The target is large ribosomal subunit protein bL12.

Target sequence: MNKEQILEAIKAMTVLELNDLVKAIEEEFGVTAAAPVVAGGAAAAAEEKTEFDVVLASAGAEKIKVIKVVREITGLGLKEAKEVVDNAPKALKEGVSKDEAEEIKAKLEEVGASVEVK

Starting minibinder: SDQEAADDAIPGPAGARRRLRRILKKFITILKMTLMAVDEKIARTRAELAQARAEGQSAEDILIIEDELNTIYRLKRRTLKLKAALERMLAAN

Co-folded model of the target and the binder:
């Protein structure tokens, strides 16, 4: 991949993706002052449900914080994320692992949202 | 490349230092590109904020855009700090 292709890829990244890129570089060179990274869990057994939907049931009292978390999770633009939150109950993610679904739920509940994992 | 192969053939600390310098230069270039993308996002978000204010959008919508802008500024500062750290490492080696 040449420099022009790399630049185009970086310009297409969201703020969240760029933050992840910077964090990965910090970790590579040991220049980390960032918060601890939470390790992912193991995959669930095959006989159990392996794909889950995460549904925002309500935004709660801190709507602005919920909108920010929804943007982070879904990659939606600000207006689209606000619309999703305004039209709750609304599915945020479909077909994700149980561990990812519970992580998403935890993040949203931390800011006061009500979330269902189905 | 011929330069990467030649560097990899040098054993011990001198070879390790040459490989580190090459890697540092590559990542510094990537961080420069990241800063260009971040600056573009700042400009777009500032324009969005100005438009939202001119249209009389709600205080909630204005706060959401302002918070997004603050998040991008924090990313810029973090990226600049990282770039400076890599530049110091390059100068020391």

All structures and binding effects described here are computed predictions, not measurements.

The first candidate is p.Arg78Leu, in binder helix 3. Arg78 hydrogen-bonds to target Asn19, lies against Val22 and forms a salt bridge with Glu26. The variant scores below the parent sequence (the best design so far, replaced only when outscored). It has no reliable binding pose, probably because leucine cannot make either polar interaction.

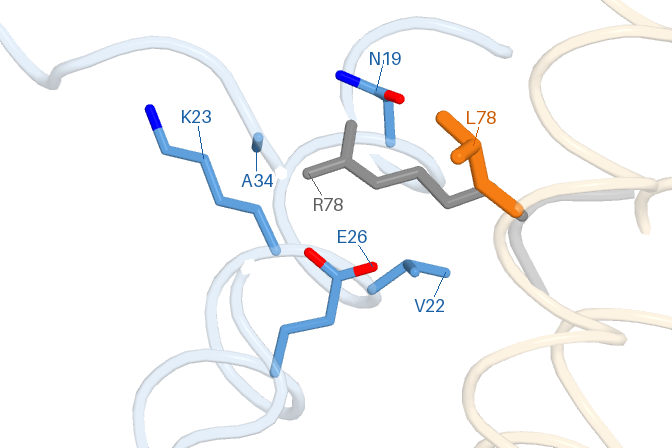
Binder p.Arg78Leu overlaid on the parent pose near target Asn19, Val22 and Glu26, with the old side chain gray, the new one orange and target residues blue. These views use one predicted model apiece and draw its polar contacts as dashes; the discussion ignores those that don't recur across predictions.

One turn along, p.Leu82Asn changes a leucine that contacts target Val22, Ile25, Glu26 and Val31. The predicted effect is negative, and the binder's placement becomes uncertain. Burying an amide against this mostly nonpolar patch is likely costly.

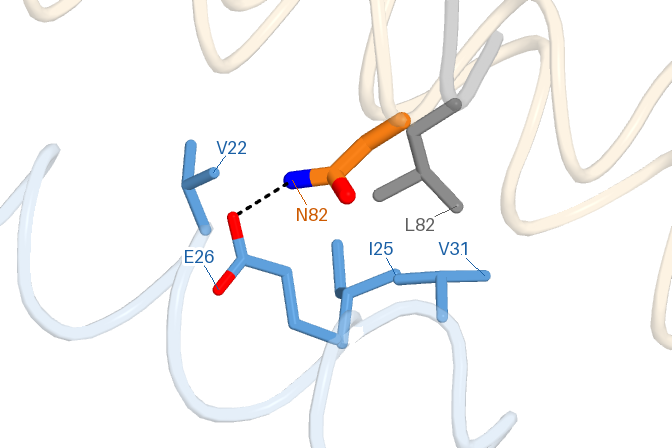
Binder p.Leu82Asn with target Val22, Ile25, Glu26 and Val31.

In p.Glu68Ile, a helix 3 glutamate paired with target Arg71 becomes hydrophobic. The score is essentially unchanged. Ile68 makes no steady contact, which suggests the salt bridge contributes little.

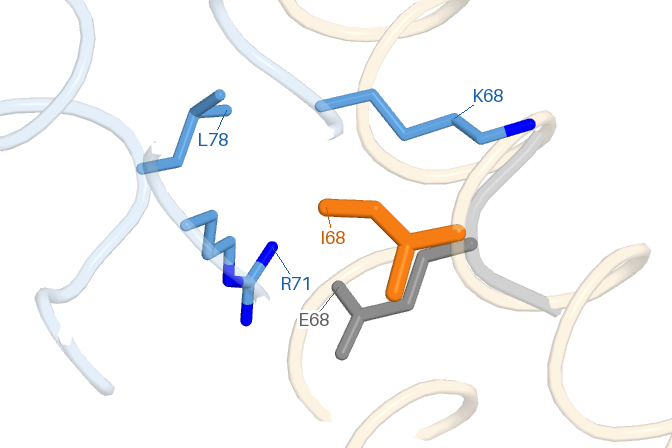
Binder p.Glu68Ile near target Lys68, Arg71 and Leu78.

Next, p.Ala85Ile enlarges a helix 3 residue touching target Val31. It scores level with the parent sequence. Isoleucine still meets Val31 while binder Leu82 loses it, and contacts gained elsewhere bring no net benefit.

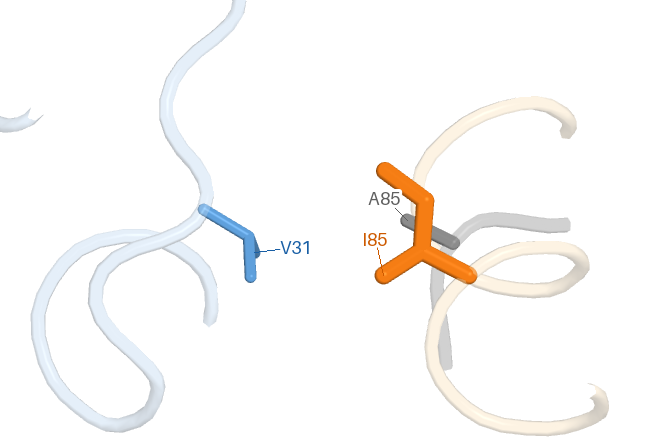
Binder p.Ala85Ile beside target Val31.

With p.Leu82Trp, a large aromatic replaces the leucine facing target Val22, Ile25, Glu26 and Val31. This candidate is inferior by the score and cannot be placed confidently. Taken with the asparagine result, that suggests the site needs moderate size as well as hydrophobicity.

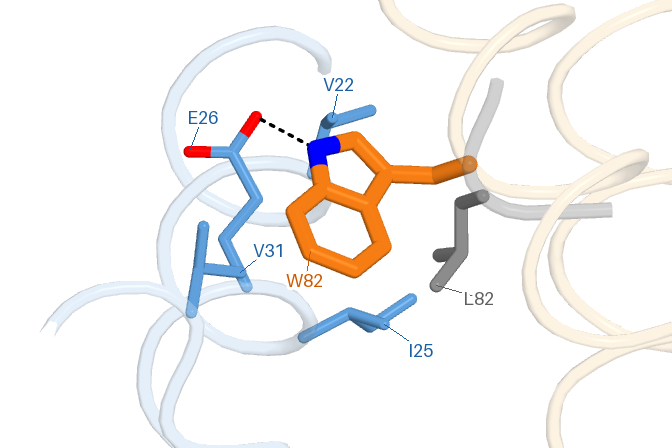
Binder p.Leu82Trp with target Val22, Ile25, Glu26 and Val31.

On helix 2, p.Ile30Asn alters a residue that only grazes target Ile10, Leu21 and Ile25. It scores below the parent sequence, with no dependable pose. Even a lightly touching isoleucine may help shield this nonpolar surface or stabilize its own helix.

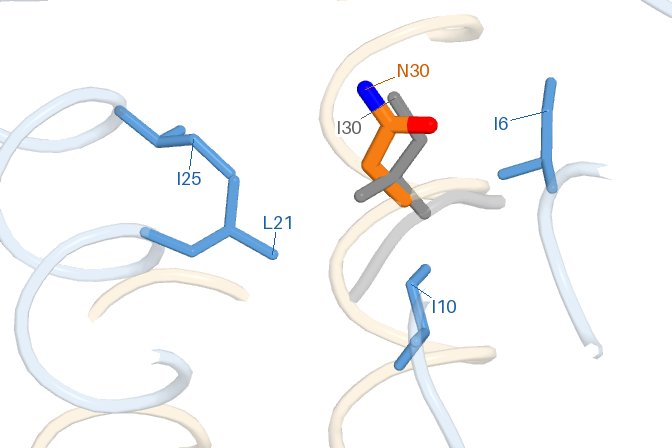
Binder p.Ile30Asn overlaid on the parent pose near target Ile10, Leu21 and Ile25.

The substitution p.Ile64Leu moves a side-chain branch in helix 3, where the binder meets the target's Ile64, Ile67 and Leu78. The predicted effect is neutral. Leucine keeps the contacts with target Ile67 and Leu78, which apparently suffice.

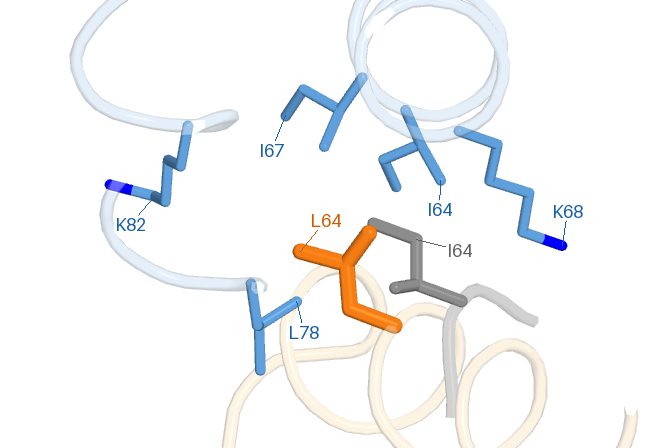
Binder p.Ile64Leu among target Ile64, Ile67 and Leu78.

Nearby, p.Glu60Asp shortens an acid that pairs with target Lys63. The two designs score about the same. Aspartate has no stable target contact, so this salt bridge also looks dispensable.

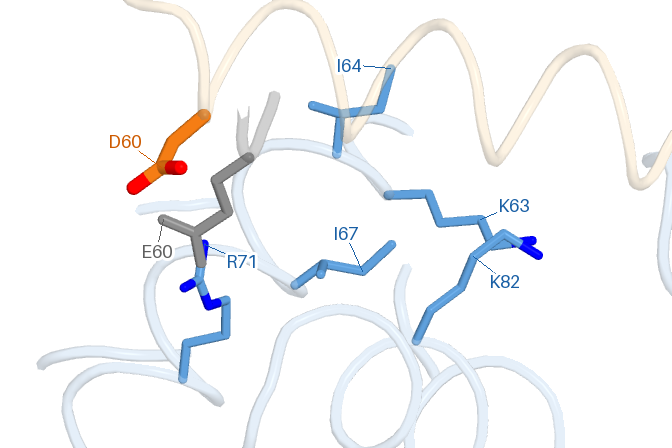
Binder p.Glu60Asp near target Lys63 and Ile64.

Candidate p.Thr34Asp places a charge in helix 2, where threonine brushes target Ile10, Leu18, Leu21 and Val22. By the score it is inferior, and no trustworthy pose emerges. The carboxylate would probably have to shed water among nonpolar residues that offer nothing in return.

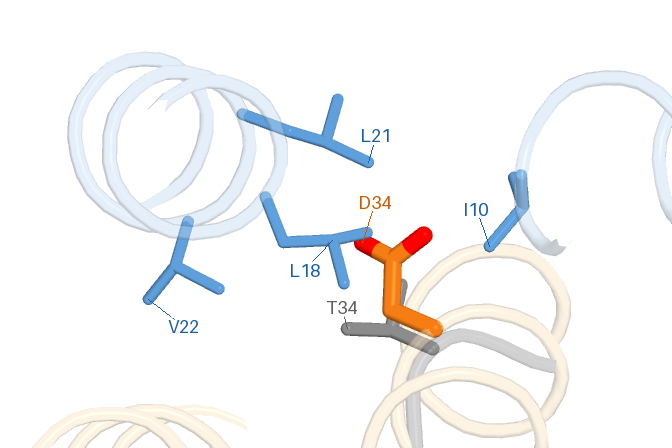
Binder p.Thr34Asp overlaid on the parent pose near target Ile10, Leu18, Leu21 and Val22.

Also in helix 2, p.Phe27Tyr adds a hydroxyl to the ring resting against target Ile25 and Phe29. It scores above the parent sequence and is carried forward. Tyrosine retains both contacts, and binder Met89 now reaches target Phe29. No hydrogen bond to the target appears for the hydroxyl, so the gain may reflect subtly altered packing.

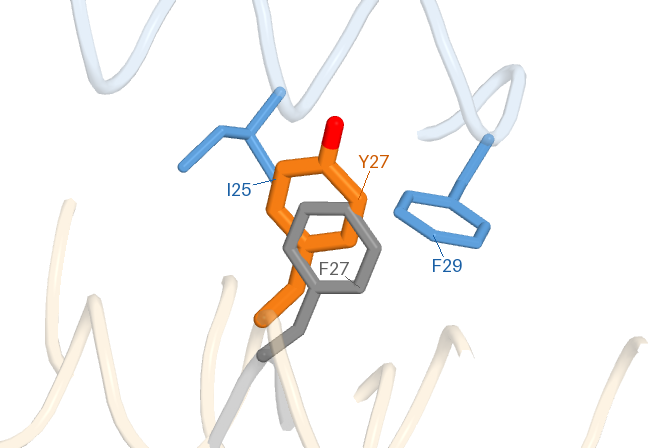
Binder p.Phe27Tyr against target Ile25 and Phe29.

On that background, p.Leu86Ile changes a helix 3 contact with target Phe29. The score hardly moves. Isoleucine reaches the same ring, so either aliphatic shape seems adequate.

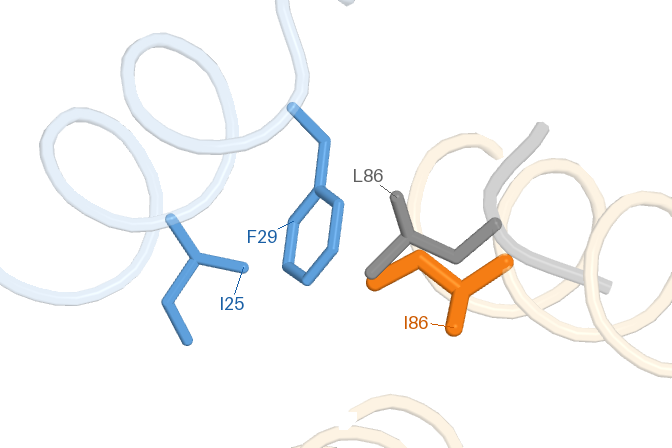
Binder p.Leu86Ile with target Ile25 and Phe29.

Target Phe29 also touches the helix 2 isoleucine replaced in p.Ile23Tyr. This candidate roughly ties with the parent sequence. Tyrosine keeps that contact and hydrogen-bonds to target Glu28, and the pose shifts. Binder Glu40 gains a salt bridge with target Lys11 while binder Met89 leaves Phe29, so gains and losses may cancel.

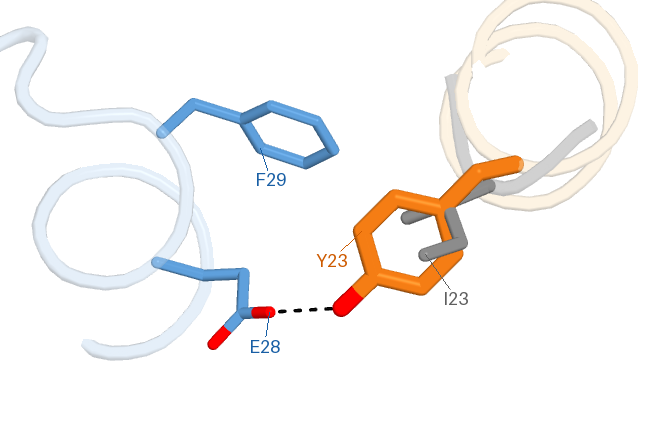
Binder p.Ile23Tyr beside target Glu28 and Phe29.

Next is p.Ile65Trp in helix 3. Ile65 touches target Leu78 in the starting model but has no steady partner in the current one. The predicted effect is neutral. Tryptophan finds no lasting contact either, so its extra surface seems to go unused.

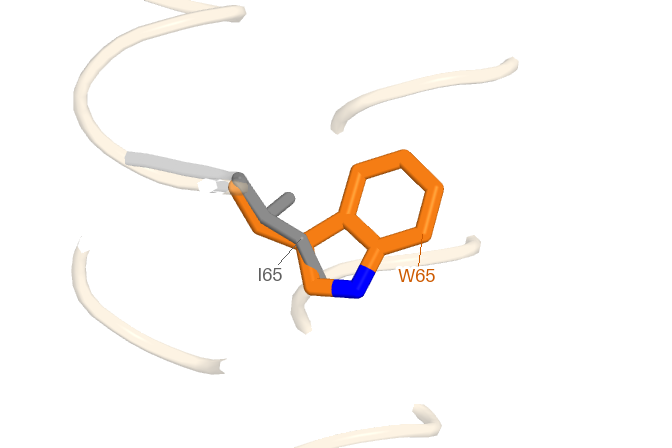
Binder p.Ile65Trp, with no target residue close enough to draw.

In p.Leu75Tyr, the residue changed sits midway along helix 3, against target Leu18, Asn19 and Val22. The variant scores far below the parent sequence and lacks a credible pose. A long, rigid ring with a polar tip probably cannot fit where leucine nestles against the target helix.

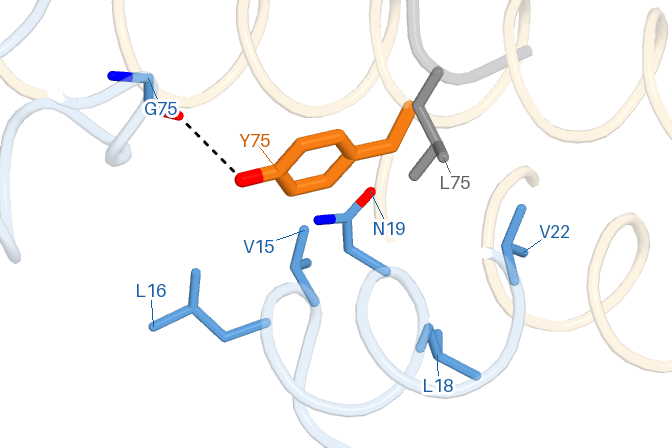
Binder p.Leu75Tyr with target Leu18, Asn19 and Val22.

Back on helix 2, p.Lys41His replaces a lysine that hydrogen-bonds to the backbone of target Met13 and touches Leu18. The predicted effect is positive, and His41 joins Tyr27 in the parent sequence. Histidine preserves the hydrogen bond and lies against target Thr14 and Val15. Binder Ala37 trades target Lys11 for Leu18, and binder Met89 loses target Phe29. A compact ring may suit this target loop better than a flexible, charged chain.

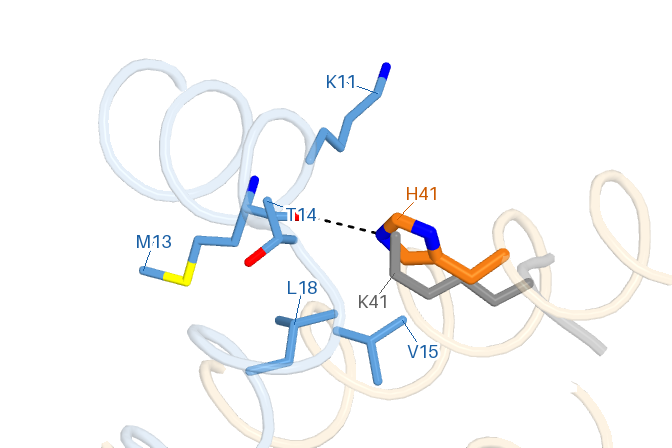
Binder p.Lys41His near target Met13, Thr14, Val15 and Leu18.

A turn away, p.Ala37Met lengthens the alanine now touching target Ile10 and Leu18. The result is inferior by the score. Methionine contacts target Ile10 and Lys11 but not Leu18, suggesting that a small residue lets the helix sit more snugly.

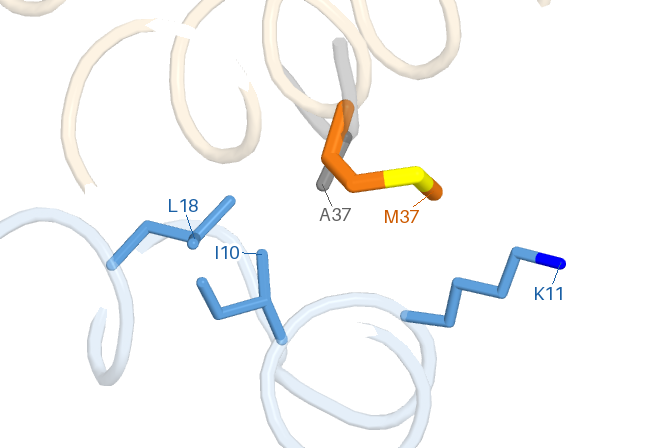
Binder p.Ala37Met with target Ile10, Lys11 and Leu18.

Candidate p.Tyr27Leu puts an aliphatic side chain where the ring meets target Ile25 and Phe29. The predicted effect is strongly negative, leaving the pose unresolved. Since phenylalanine and tyrosine both support this interface, the reach and flat face of an aromatic probably matter beyond hydrophobicity alone.

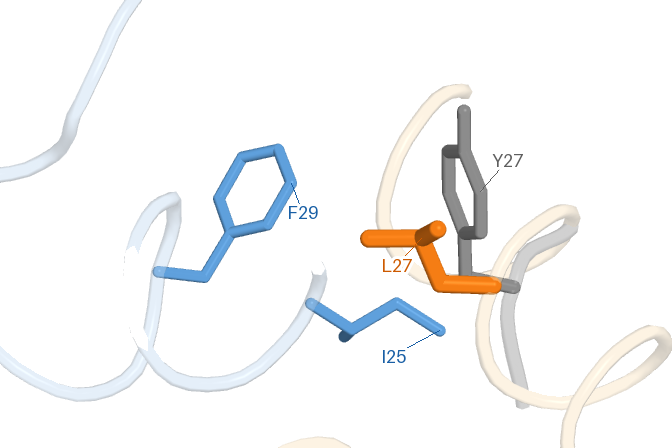
Binder p.Tyr27Leu beside target Ile25 and Phe29.

With p.Leu86Gly, a helix 3 side chain contacting target Phe29 is removed. This scores below the parent sequence. Glycine scarcely reaches the ring, and neighboring contacts rearrange: binder Leu82 moves from target Val31 to Phe29, while binder Ile23 loses Phe29. Because isoleucine is tolerated here, lost nonpolar bulk and glycine's poor helix propensity are plausible causes.

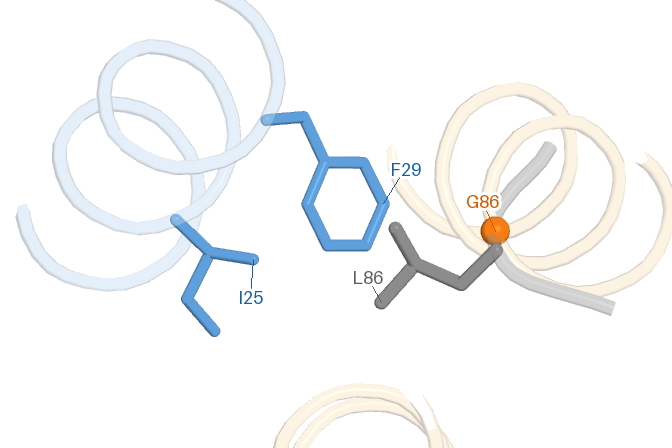
Binder p.Leu86Gly near target Ile25 and Phe29.

The substitution p.Glu68Leu changes a helix 3 glutamate that has no steady target contact in the current parent sequence. It scores far above that parent and is kept. Leucine lies against target Arg71, while binder Ile64 gains target Ile67, binder Ile65 gains target Leu78, and binder Thr71 hydrogen-bonds to target Lys68. Leucine may use arginine's hydrocarbon stretch as a packing surface, settling this part of the helix. Isoleucine's neutral result could reflect its beta-branched shape, but that candidate also lacks Tyr27 and His41, so shape and background cannot be separated.

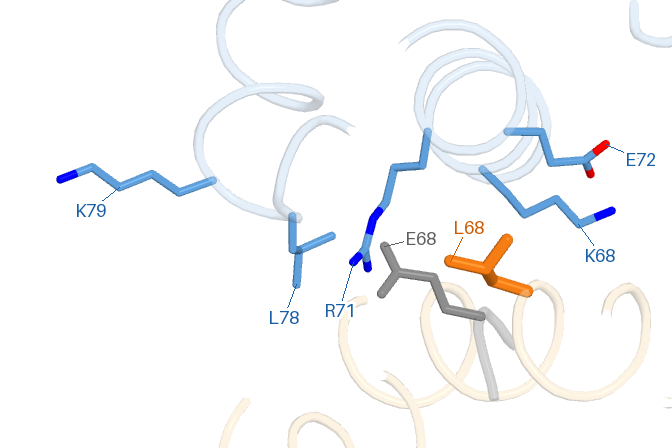
Binder p.Glu68Leu with target Lys68, Arg71 and Leu78.

The best design overall is p.Phe27Tyr + p.Lys41His + p.Glu68Leu, which scores far above the start and has a confidently predicted interface.

Final sequence: SDQEAADDAIPGPAGARRRLRRILKKYITILKMTLMAVDEHIARTRAELAQARAEGQSAEDILIIEDLLNTIYRLKRRTLKLKAALERMLAAN

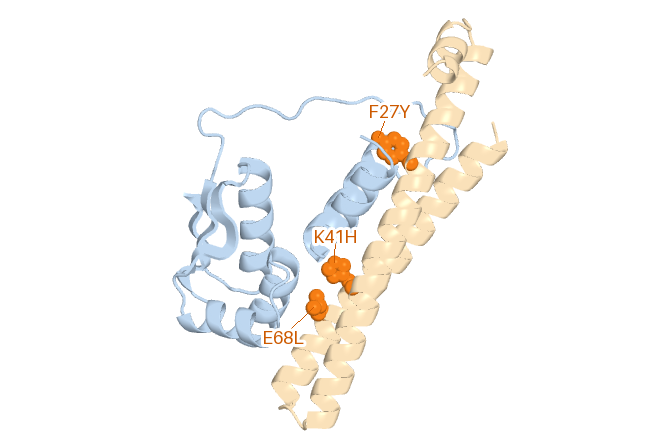
The final complex, with the target pale blue, the binder pale orange and side chains that differ from the start as orange spheres.

Against this target, the predictions favor two binder helices presenting a closely fitted, mostly hydrophobic face. Around target Ile25 and Phe29, that means an aromatic at binder position 27, preferably tyrosine, and leucine or isoleucine at 86. Along the target helix bearing Val22, they favor binder leucines at 75 and 82, with Arg78 supplying polar contacts to target Asn19 and Glu26. Near target Ile10 and the following loop, the preferred binder residues are Ile30, an uncharged Thr34, a small Ala37 and a hydrogen-bonding His41. Binder Leu68 against target Arg71 gives the largest predicted gain.

The substitutions to avoid, by these predictions, are asparagine at binder positions 30 or 82, an acid at 34, extra bulk at 37, 75 or 82, leucine at 27 or 78, and glycine at 86. Binder positions 23, 60, 64, 65 and 85 tolerate the changes tried but gain nothing from them.